A binder for this site on the UspA domain protein from Acidaminococcus fermentans had to satisfy the backbone hydrogen-bonding groups along an exposed strand, cover the hydrophobic side chains around it, and accommodate the charged residues at the rim. Binding was never measured here, and every structure and outcome described is a prediction.

The target sequence was: MFQKILVPVDGSETGWKALKTAAVLGEKFQGELQVFTVTEPYDSLSLFQITLDENIMDRSNRELKKASLAILDAAKEKLTEYDFKGGVSYEEKAGNPAELILEKSREDGCDSVVMGSRGLSGITEFLLGSVSSKVSQYAEVPVFVVK

The starting minibinder, 73 residues long, was: MEEEKEEELEIERGGITFRVIIRVDENGKLRAVAFAEPDEEKDDRIMLYAPIDSLKDLLEIIDLHIEVLKALQ

In silico complex, binder last:
């Protein structure tokens, strides 16, 4: 267990707490981390492009990609601060976050998911964010949700 | 509309008390949610969600949760 840990990150504090938790587990169990971030692209609204300037859409998508790459750069910096010595991969994708996280967990052979939540008040159902709620409901591997 | 079926257990293991909620998902598969009782001095909480097929799986998942909590101390 914890030989290949999927770690979705979104730049939030709970996402960073989840990354730290995953680093501790990966170090203890000699596993690798798969750091993964997903953003929804602007051009998914192509049916409405008739009224939009193509240059404005391209700049918006470039800024979204830039933000996702900055999230991965922050994750690299944090893992260096944690002195994590295991293997790490970094990937960003555009699309639906929950669907792509579930797909990656299956297709890359992850044995676990460690991810952040949105605010807890002692009950787990409906207190998760929409992404963590769907991932925990449908994953075929254990999901550790970190406050 | 059918009522959601769930059962709540307390399991003491490794000196830790866990609250466990077991549900049947829309496909008839069991899923467990396990979390340790909160420590007033620490606001760290980890919840484990996992599919289970048996009581043996549930105990293995609790033992996994214990290993995670020990790793974080």
């Amino acid at each position: 267990m914890f030989q290949k840990i999927l770690v979705p990150v979104d730049g939030s504090e709970t996402g960073w707490k989840a990354l730290k938790t995953a680093a501790v587990l990966g170090e203890k169990f000699q596993g690798e981390l798969q750091v993964f971030t997903v953003t929804e692209p602007y051009d998914s609204l192509s049916l409405f492009q008739i009224t939009l300037d193509e240059n404005i859409m391209d700049r918006s998508n470039r800024e979204l990609k830039k933000a996702s790459l900055a999230i991965l750069d922050a994750a690299k910096e944090k893992l260096t601060e944690y002195d994590f010595k295991g293997g790490v991969s970094y990937e960003e994708k555009a699309g639906n976050p929950a669907e792509l996280i579930l797909e990656k967990s299956r297709e890359d052979g992850c044995d676990s998911v460690v991810m952040g939540s949105r605010g807890l008040s002692g009950i787990t159902e409906f207190l998760l964010g929409s992404v963590s709620s769907k991932v925990s409901q449908y994953a075929e591997v254990p999901v550790f949700v970190v406050k | 509309m059918e009522e959601e079926k769930e059962e709540e257990l307390e399991i003491e293991r490794g000196g830790i008390t866990f609250r466990v909620i077991i549900r049947v998902d829309e496909n008839g598969k069991l899923r467990a949610v396990a979390f340790a009782e909160p420590d007033e001095e620490k606001d760290d909480r980890i919840m484990l969600y996992a599919p289970i097929d048996s009581l043996k799986d549930l105990l293995e998942i609790i033992d996994l949760h214990i290993e995670v909590l020990k790793a974080l101390q």

In the starting model, the binder's fourth strand paired with the target's C-terminal strand, through backbone hydrogen bonds from binder R45, M47 and Y49 to target K147, V145 and V143. From the binder's second helix, L64, V68 and L72 covered a hydrophobic patch formed by target M1, F2, T21, V24, L25 and F144. Every swap below was made in the binder, and each variant was built on and compared with the current lead, initially this design.

R31→Q left computed binding about the same. The arginine, on the third strand, had lain against target Q137 and Y138 and hydrogen-bonded to the backbone of Q137 and A139. Glutamine reached the backbone of target S136 instead, suggesting that the arginine's particular network was replaceable.

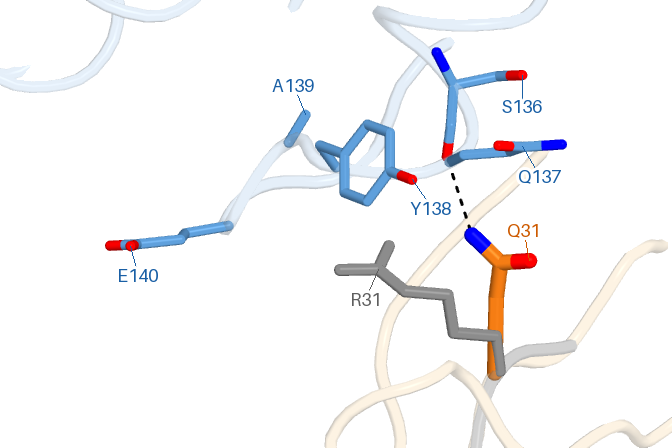
R31→Q beside target residues S136 to E140, with the old side chain in gray, the new one in orange and the target in blue. In every panel, a dashed line is a polar contact in that particular model; the discussion ignores those that don't recur across predictions.

With D43→Y, computed binding held level. The loop aspartate had formed a salt bridge with target K147, whereas tyrosine found no steady partner. Binder E67 also lost its salt bridge with target K28, while binder M47 and L64 gained contact with target K147 and P142, respectively. Exposed ion pairs compete with water, which may explain the small cost.

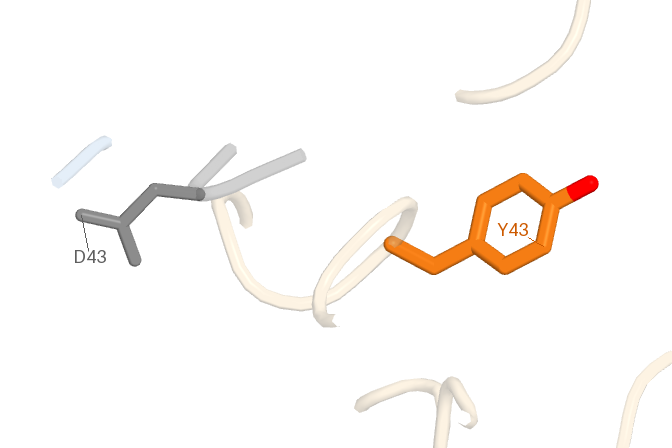
D43→Y, with the old binder laid onto the new pose and no target residue close enough to draw.

E4→D made no appreciable difference to predicted binding. Neither acid, in a loop near the binder's N terminus, held a contact with the target. The starting design remained the current lead.

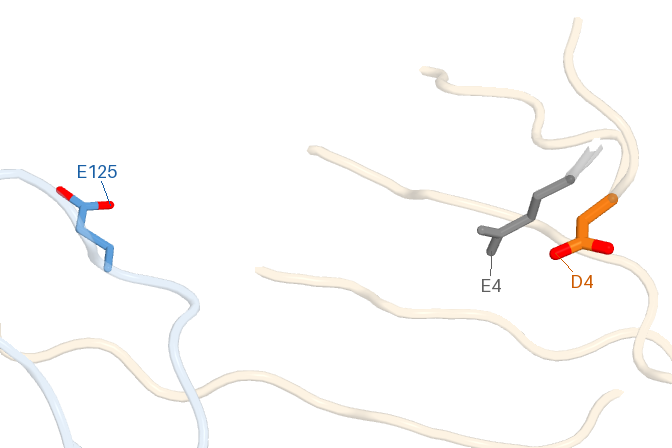
E4→D, shown with target E125.

The R45→G variant was expected to be a stronger binder and became the current lead. This loop position, just before the fourth strand, kept its backbone hydrogen bond with target K147. Binder L64 gained target P142 and binder E67 lost target K28, but both shifts had accompanied D43→Y without benefit. More plausibly, glycine eased the turn into the strand or removed a positive charge near the target lysine.

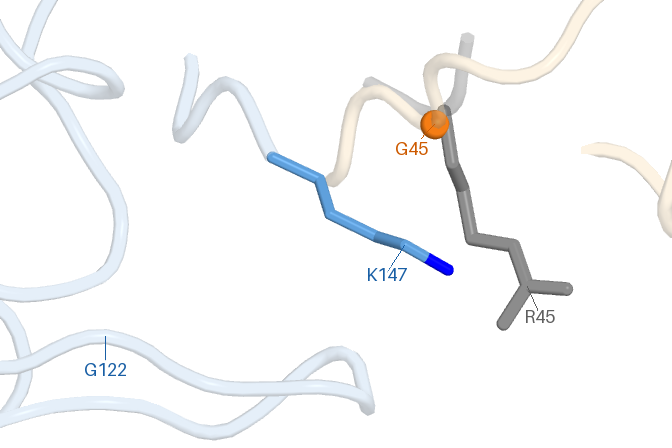
R45→G with target G122 and K147.

Computed binding went down sharply with A50→L + P51→H. On the fourth strand, leucine still met target P142, but histidine exchanged the proline's contact with target E140 for a hydrogen bond to the backbone of A139. Binder R31 lost its hold on target Y138 and A139. Larger side chains may have crowded this end of the strand, although neither swap was tested alone.

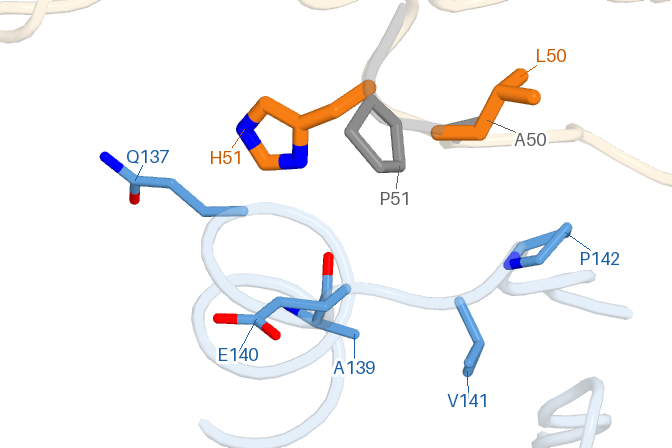
A50→L + P51→H beside target Q137 and A139 to P142.

E26→D + R31→W + V68→I was expected to be a much weaker binder, and the complex could not be placed reliably. Previously, the binder's loop residue E26 had hydrogen-bonded to target Y138, its R31 had engaged target Q137 to A139, and its helical V68 had nestled among target F2, L25 and F144. A shorter acid, a bulky ring or an extra methylene could each have spoiled the fit.

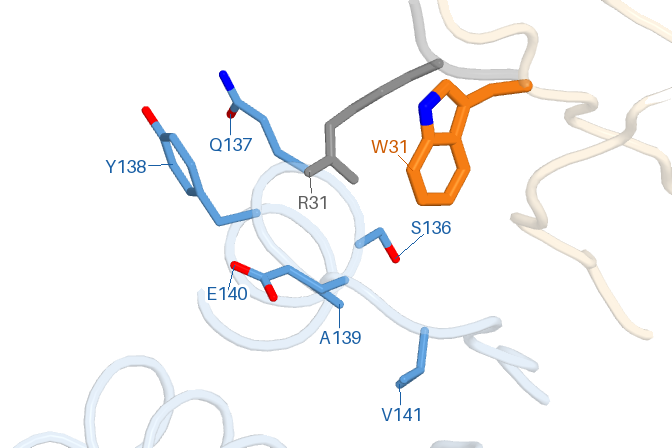
R31→W with target residues S136 to V141.

D43→E produced no clear change in computed binding. In the current lead the aspartate no longer had a steady partner, and the longer glutamate merely grazed target K147.

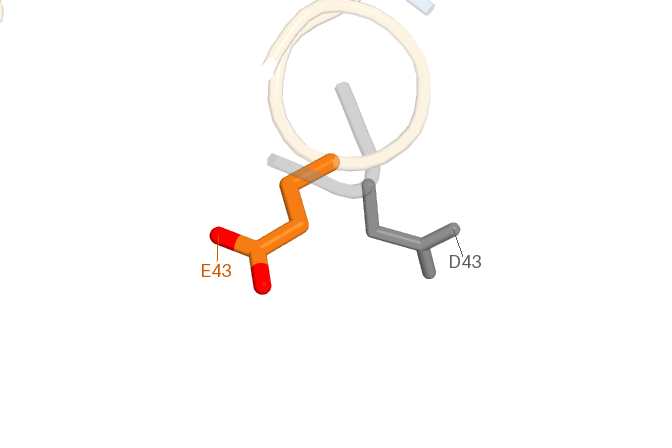
D43→E, with no target residue near enough to appear.

For M1→N + A32→V + Y49→F, computed binding went up, and all three swaps were carried forward. Binder positions 1 and 32 made no steady target contact before or after. Phenylalanine kept the tyrosine's contacts with target L128, S136 and V145 and its backbone bond with V143. Removing a hydroxyl could suit this largely nonpolar spot, and valine, which favors strands, could steady the third strand, but the credit could not be divided.

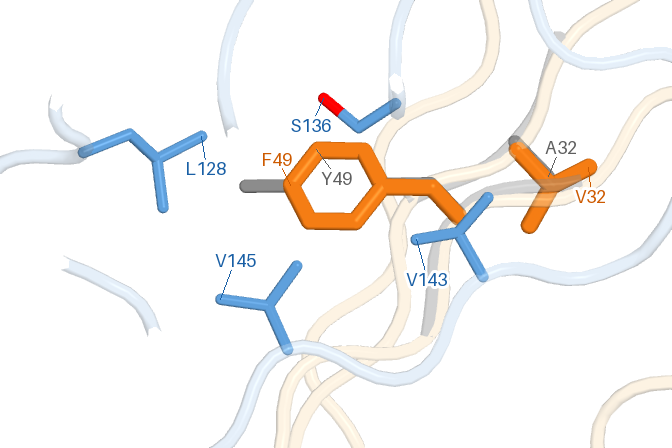
Y49→F and A32→V with target L128, S136, V143 and V145.

R31→M + E41→D was predicted to bind about as well as the current lead. Methionine gave up the arginine's hydrogen bonds and only brushed target S136 and Q137, while position 41, in the first helix, stayed clear of the target. As with glutamine, a flexible side chain seemed sufficient at position 31.

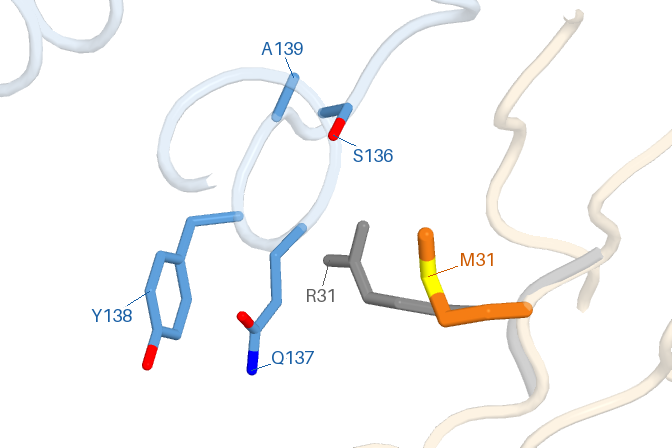
R31→M beside target residues S136 to A139.

E41→L + A50→I + P51→E yielded a design expected to be a weaker binder. Position 41 again made no contact. Isoleucine retained target P142, but glutamate lost the proline's contact with target E140, and binder L64 slipped off target P142. An acid near the target glutamate may have been unfavorable, though this decline, like that with A50→L + P51→H, could also reflect extra bulk or the loss of proline's rigidity.

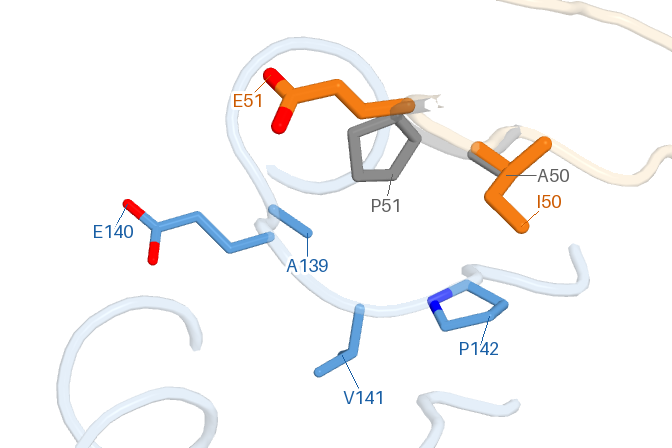
A50→I + P51→E with target residues A139 to P142.

Computed binding stayed essentially flat with E41→K. Neither residue engaged the target, and the tolerated charge reversal suggested that this position contributed little.

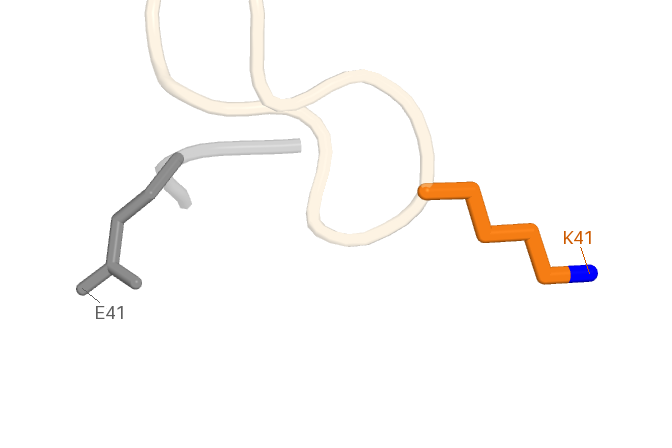
E41→K, with the old binder laid onto the new pose and no target residue within drawing range.

E10→T + E40→I raised computed binding and gave a new current lead. Position 10, on the first strand, remained away from the target. Position 40, in the first helix, had made no steady contact, but now its backbone hydrogen-bonded to target K147. The backbone of binder K42 did likewise, and that of binder D43 reached target K17. The swaps may have settled this stretch into a shape that offered its main chain to the lysines, though their separate effects were unknown.

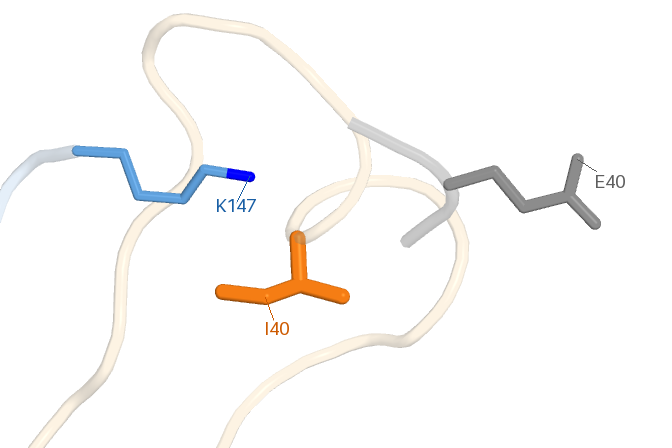
E40→I with target K147, the old binder laid onto the new pose.

V33→L + K42→S + K70→E was expected to be neither a stronger nor a weaker binder. Strand position 33 stayed out of contact, serine preserved the backbone bond to target K147, and helix position 70 lost a faint contact with target K28. Binder D43 let go of target K17, but binder D44 formed a salt bridge with it, and the backbone of binder D39 reached target K147. The loop apparently had alternative ways to hold these lysines.

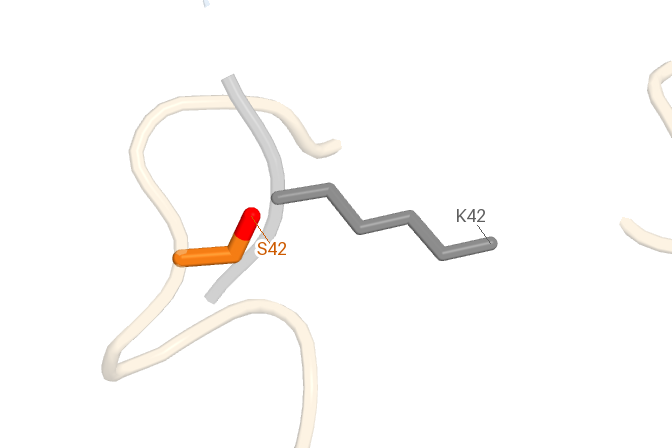
K42→S, with no target residue close enough to show.

Computed binding went down with D43→E + L58→I. The backbone bond from position 43 to target K17 gave way to glancing contacts with target K17 and K147. Position 58, in the second helix, touched the target with neither side chain.

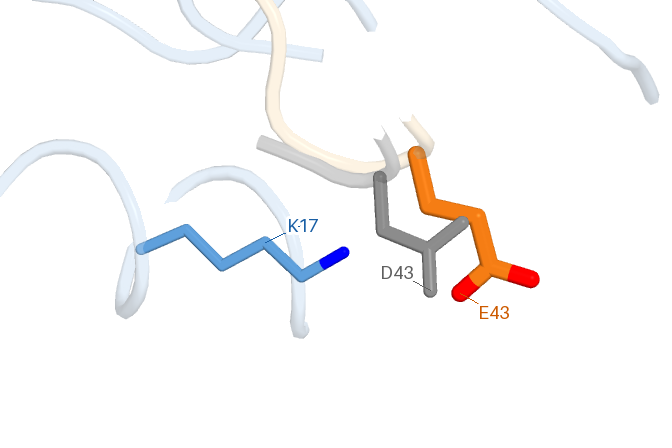
D43→E with target K17, in the variant also carrying L58→I.

D43→E on its own left computed binding much as it was. Here glutamate replaced the backbone bond with a salt bridge to target K17. The preceding decline therefore probably involved L58→I, alone or in combination, perhaps because a β-branched residue disturbed the helix or the binder's core.

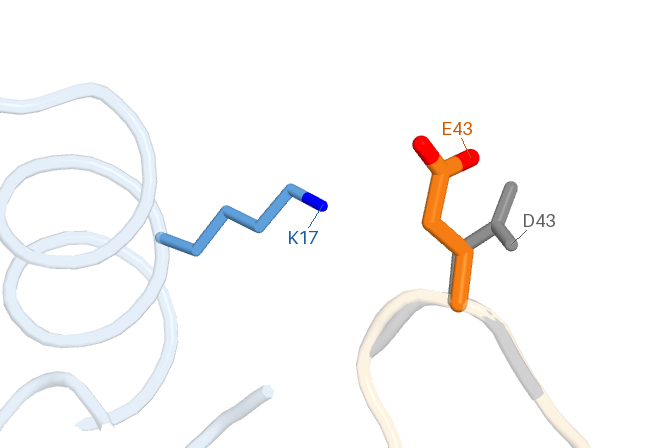
The single swap D43→E with target K17.

The D43→N + L48→F + A71→R variant was expected to be a far weaker binder. Asparagine lost the bond to target K17 and only skimmed K147. On the fourth strand, phenylalanine still met target P142 and F144, while on the second helix, arginine kept the alanine's contact with target K28 but brought like charges together. Binder I40 and K42 lost target K147, and binder L64 lost target P142. Since position 43 had tolerated other swaps, crowding and repulsion seemed the likelier causes.

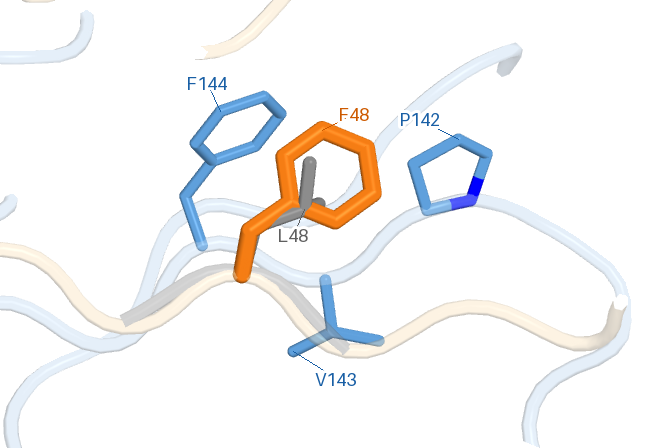
L48→F beside target P142, V143 and F144.

K42→L + D44→N lowered computed binding. Leucine lost the backbone bond to target K147, and asparagine lost the aspartate's light contact with target V146 and K147. The backbone bonds from binder I40 and D43 disappeared too. Serine at position 42 had kept its bond, so the likely problem was an altered loop shape or the missing acid at 44, more than the missing lysine.

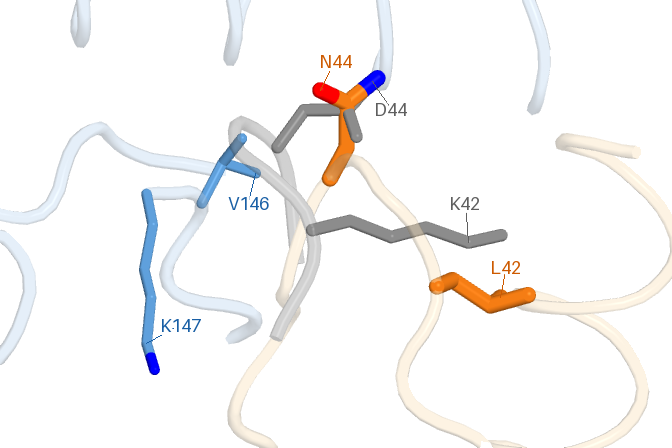
K42→L + D44→N with target V146 and K147.

With E26→I + I40→M + D44→S, the design was expected to be a weaker binder. Isoleucine could not replace the glutamate's hydrogen bond to target Y138, methionine lost the backbone bond to target K147, and serine kept only a slight touch on that lysine. Binder D43 also released target K17. Two polar regions loosened together, leaving the cause unresolved.

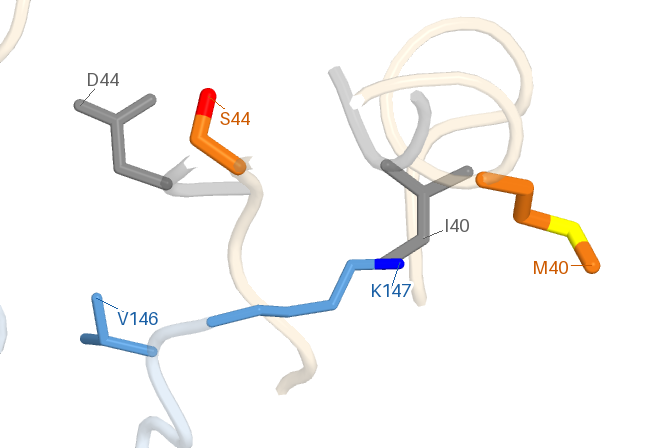
I40→M + D44→S with target V146 and K147.

Computed binding fell steeply for P51→L + V68→T + L72→G, which gave no dependable model of the complex. The proline had rested on target E140 and V141, the valine on target F2, L25 and F144, and the leucine on target T21 and V24. Threonine would bring a hydroxyl into a hydrophobic patch, and glycine would remove a side chain and weaken the helix, so any of the swaps could have contributed.

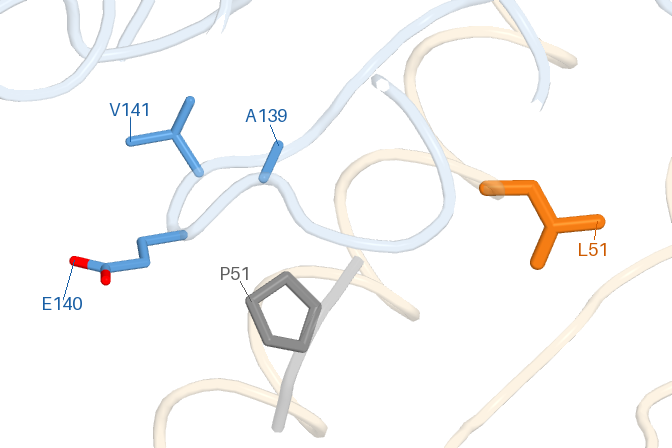
P51→L with target A139, E140 and V141, the variant laid onto the earlier design's pose.

The best design overall carried M1→N + E10→T + A32→V + E40→I + R45→G + Y49→F. It had a confidently modelled interface and was expected to be a much stronger binder than the starting design.

Its sequence was: NEEEKEEELTIERGGITFRVIIRVDENGKLRVVAFAEPDIEKDDGIMLFAPIDSLKDLLEIIDLHIEVLKALQ

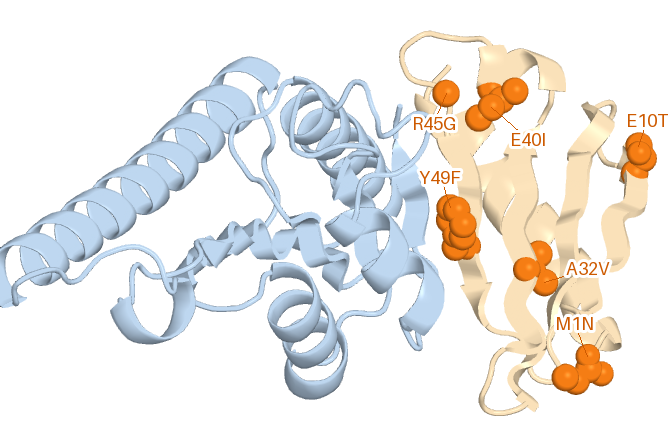
The final complex, with the target in pale blue, the binder in pale orange and the side chains that differ from the start as orange spheres.

The predictions favored a binder that paired with the target's terminal strand through the backbone of G45, M47 and F49, with glycine at the entry. Along that strand they favored aliphatic I46 and L48 over target F144 and P142, an aromatic ring at 49 against target L128 and V145, and compact A50 and P51 at the far end. On the helix, they favored hydrophobic L64, V68 and L72 over the target's nonpolar patch and a small, neutral A71 beside target K28. At the rim, the favored design offered the backbone of I40, K42 and D43 to target K147 and K17, and kept acids at 26 and 44, while positions 31, 41 and 43 accepted varied side chains. The changes to avoid, each inferred from combined swaps, were added bulk at 48 or 50, replacement of P51 or V68, tryptophan at 31, β-branching at 58, loss of the side chain at 72, positive charge facing target K28, and loop swaps that let go of the target's lysines.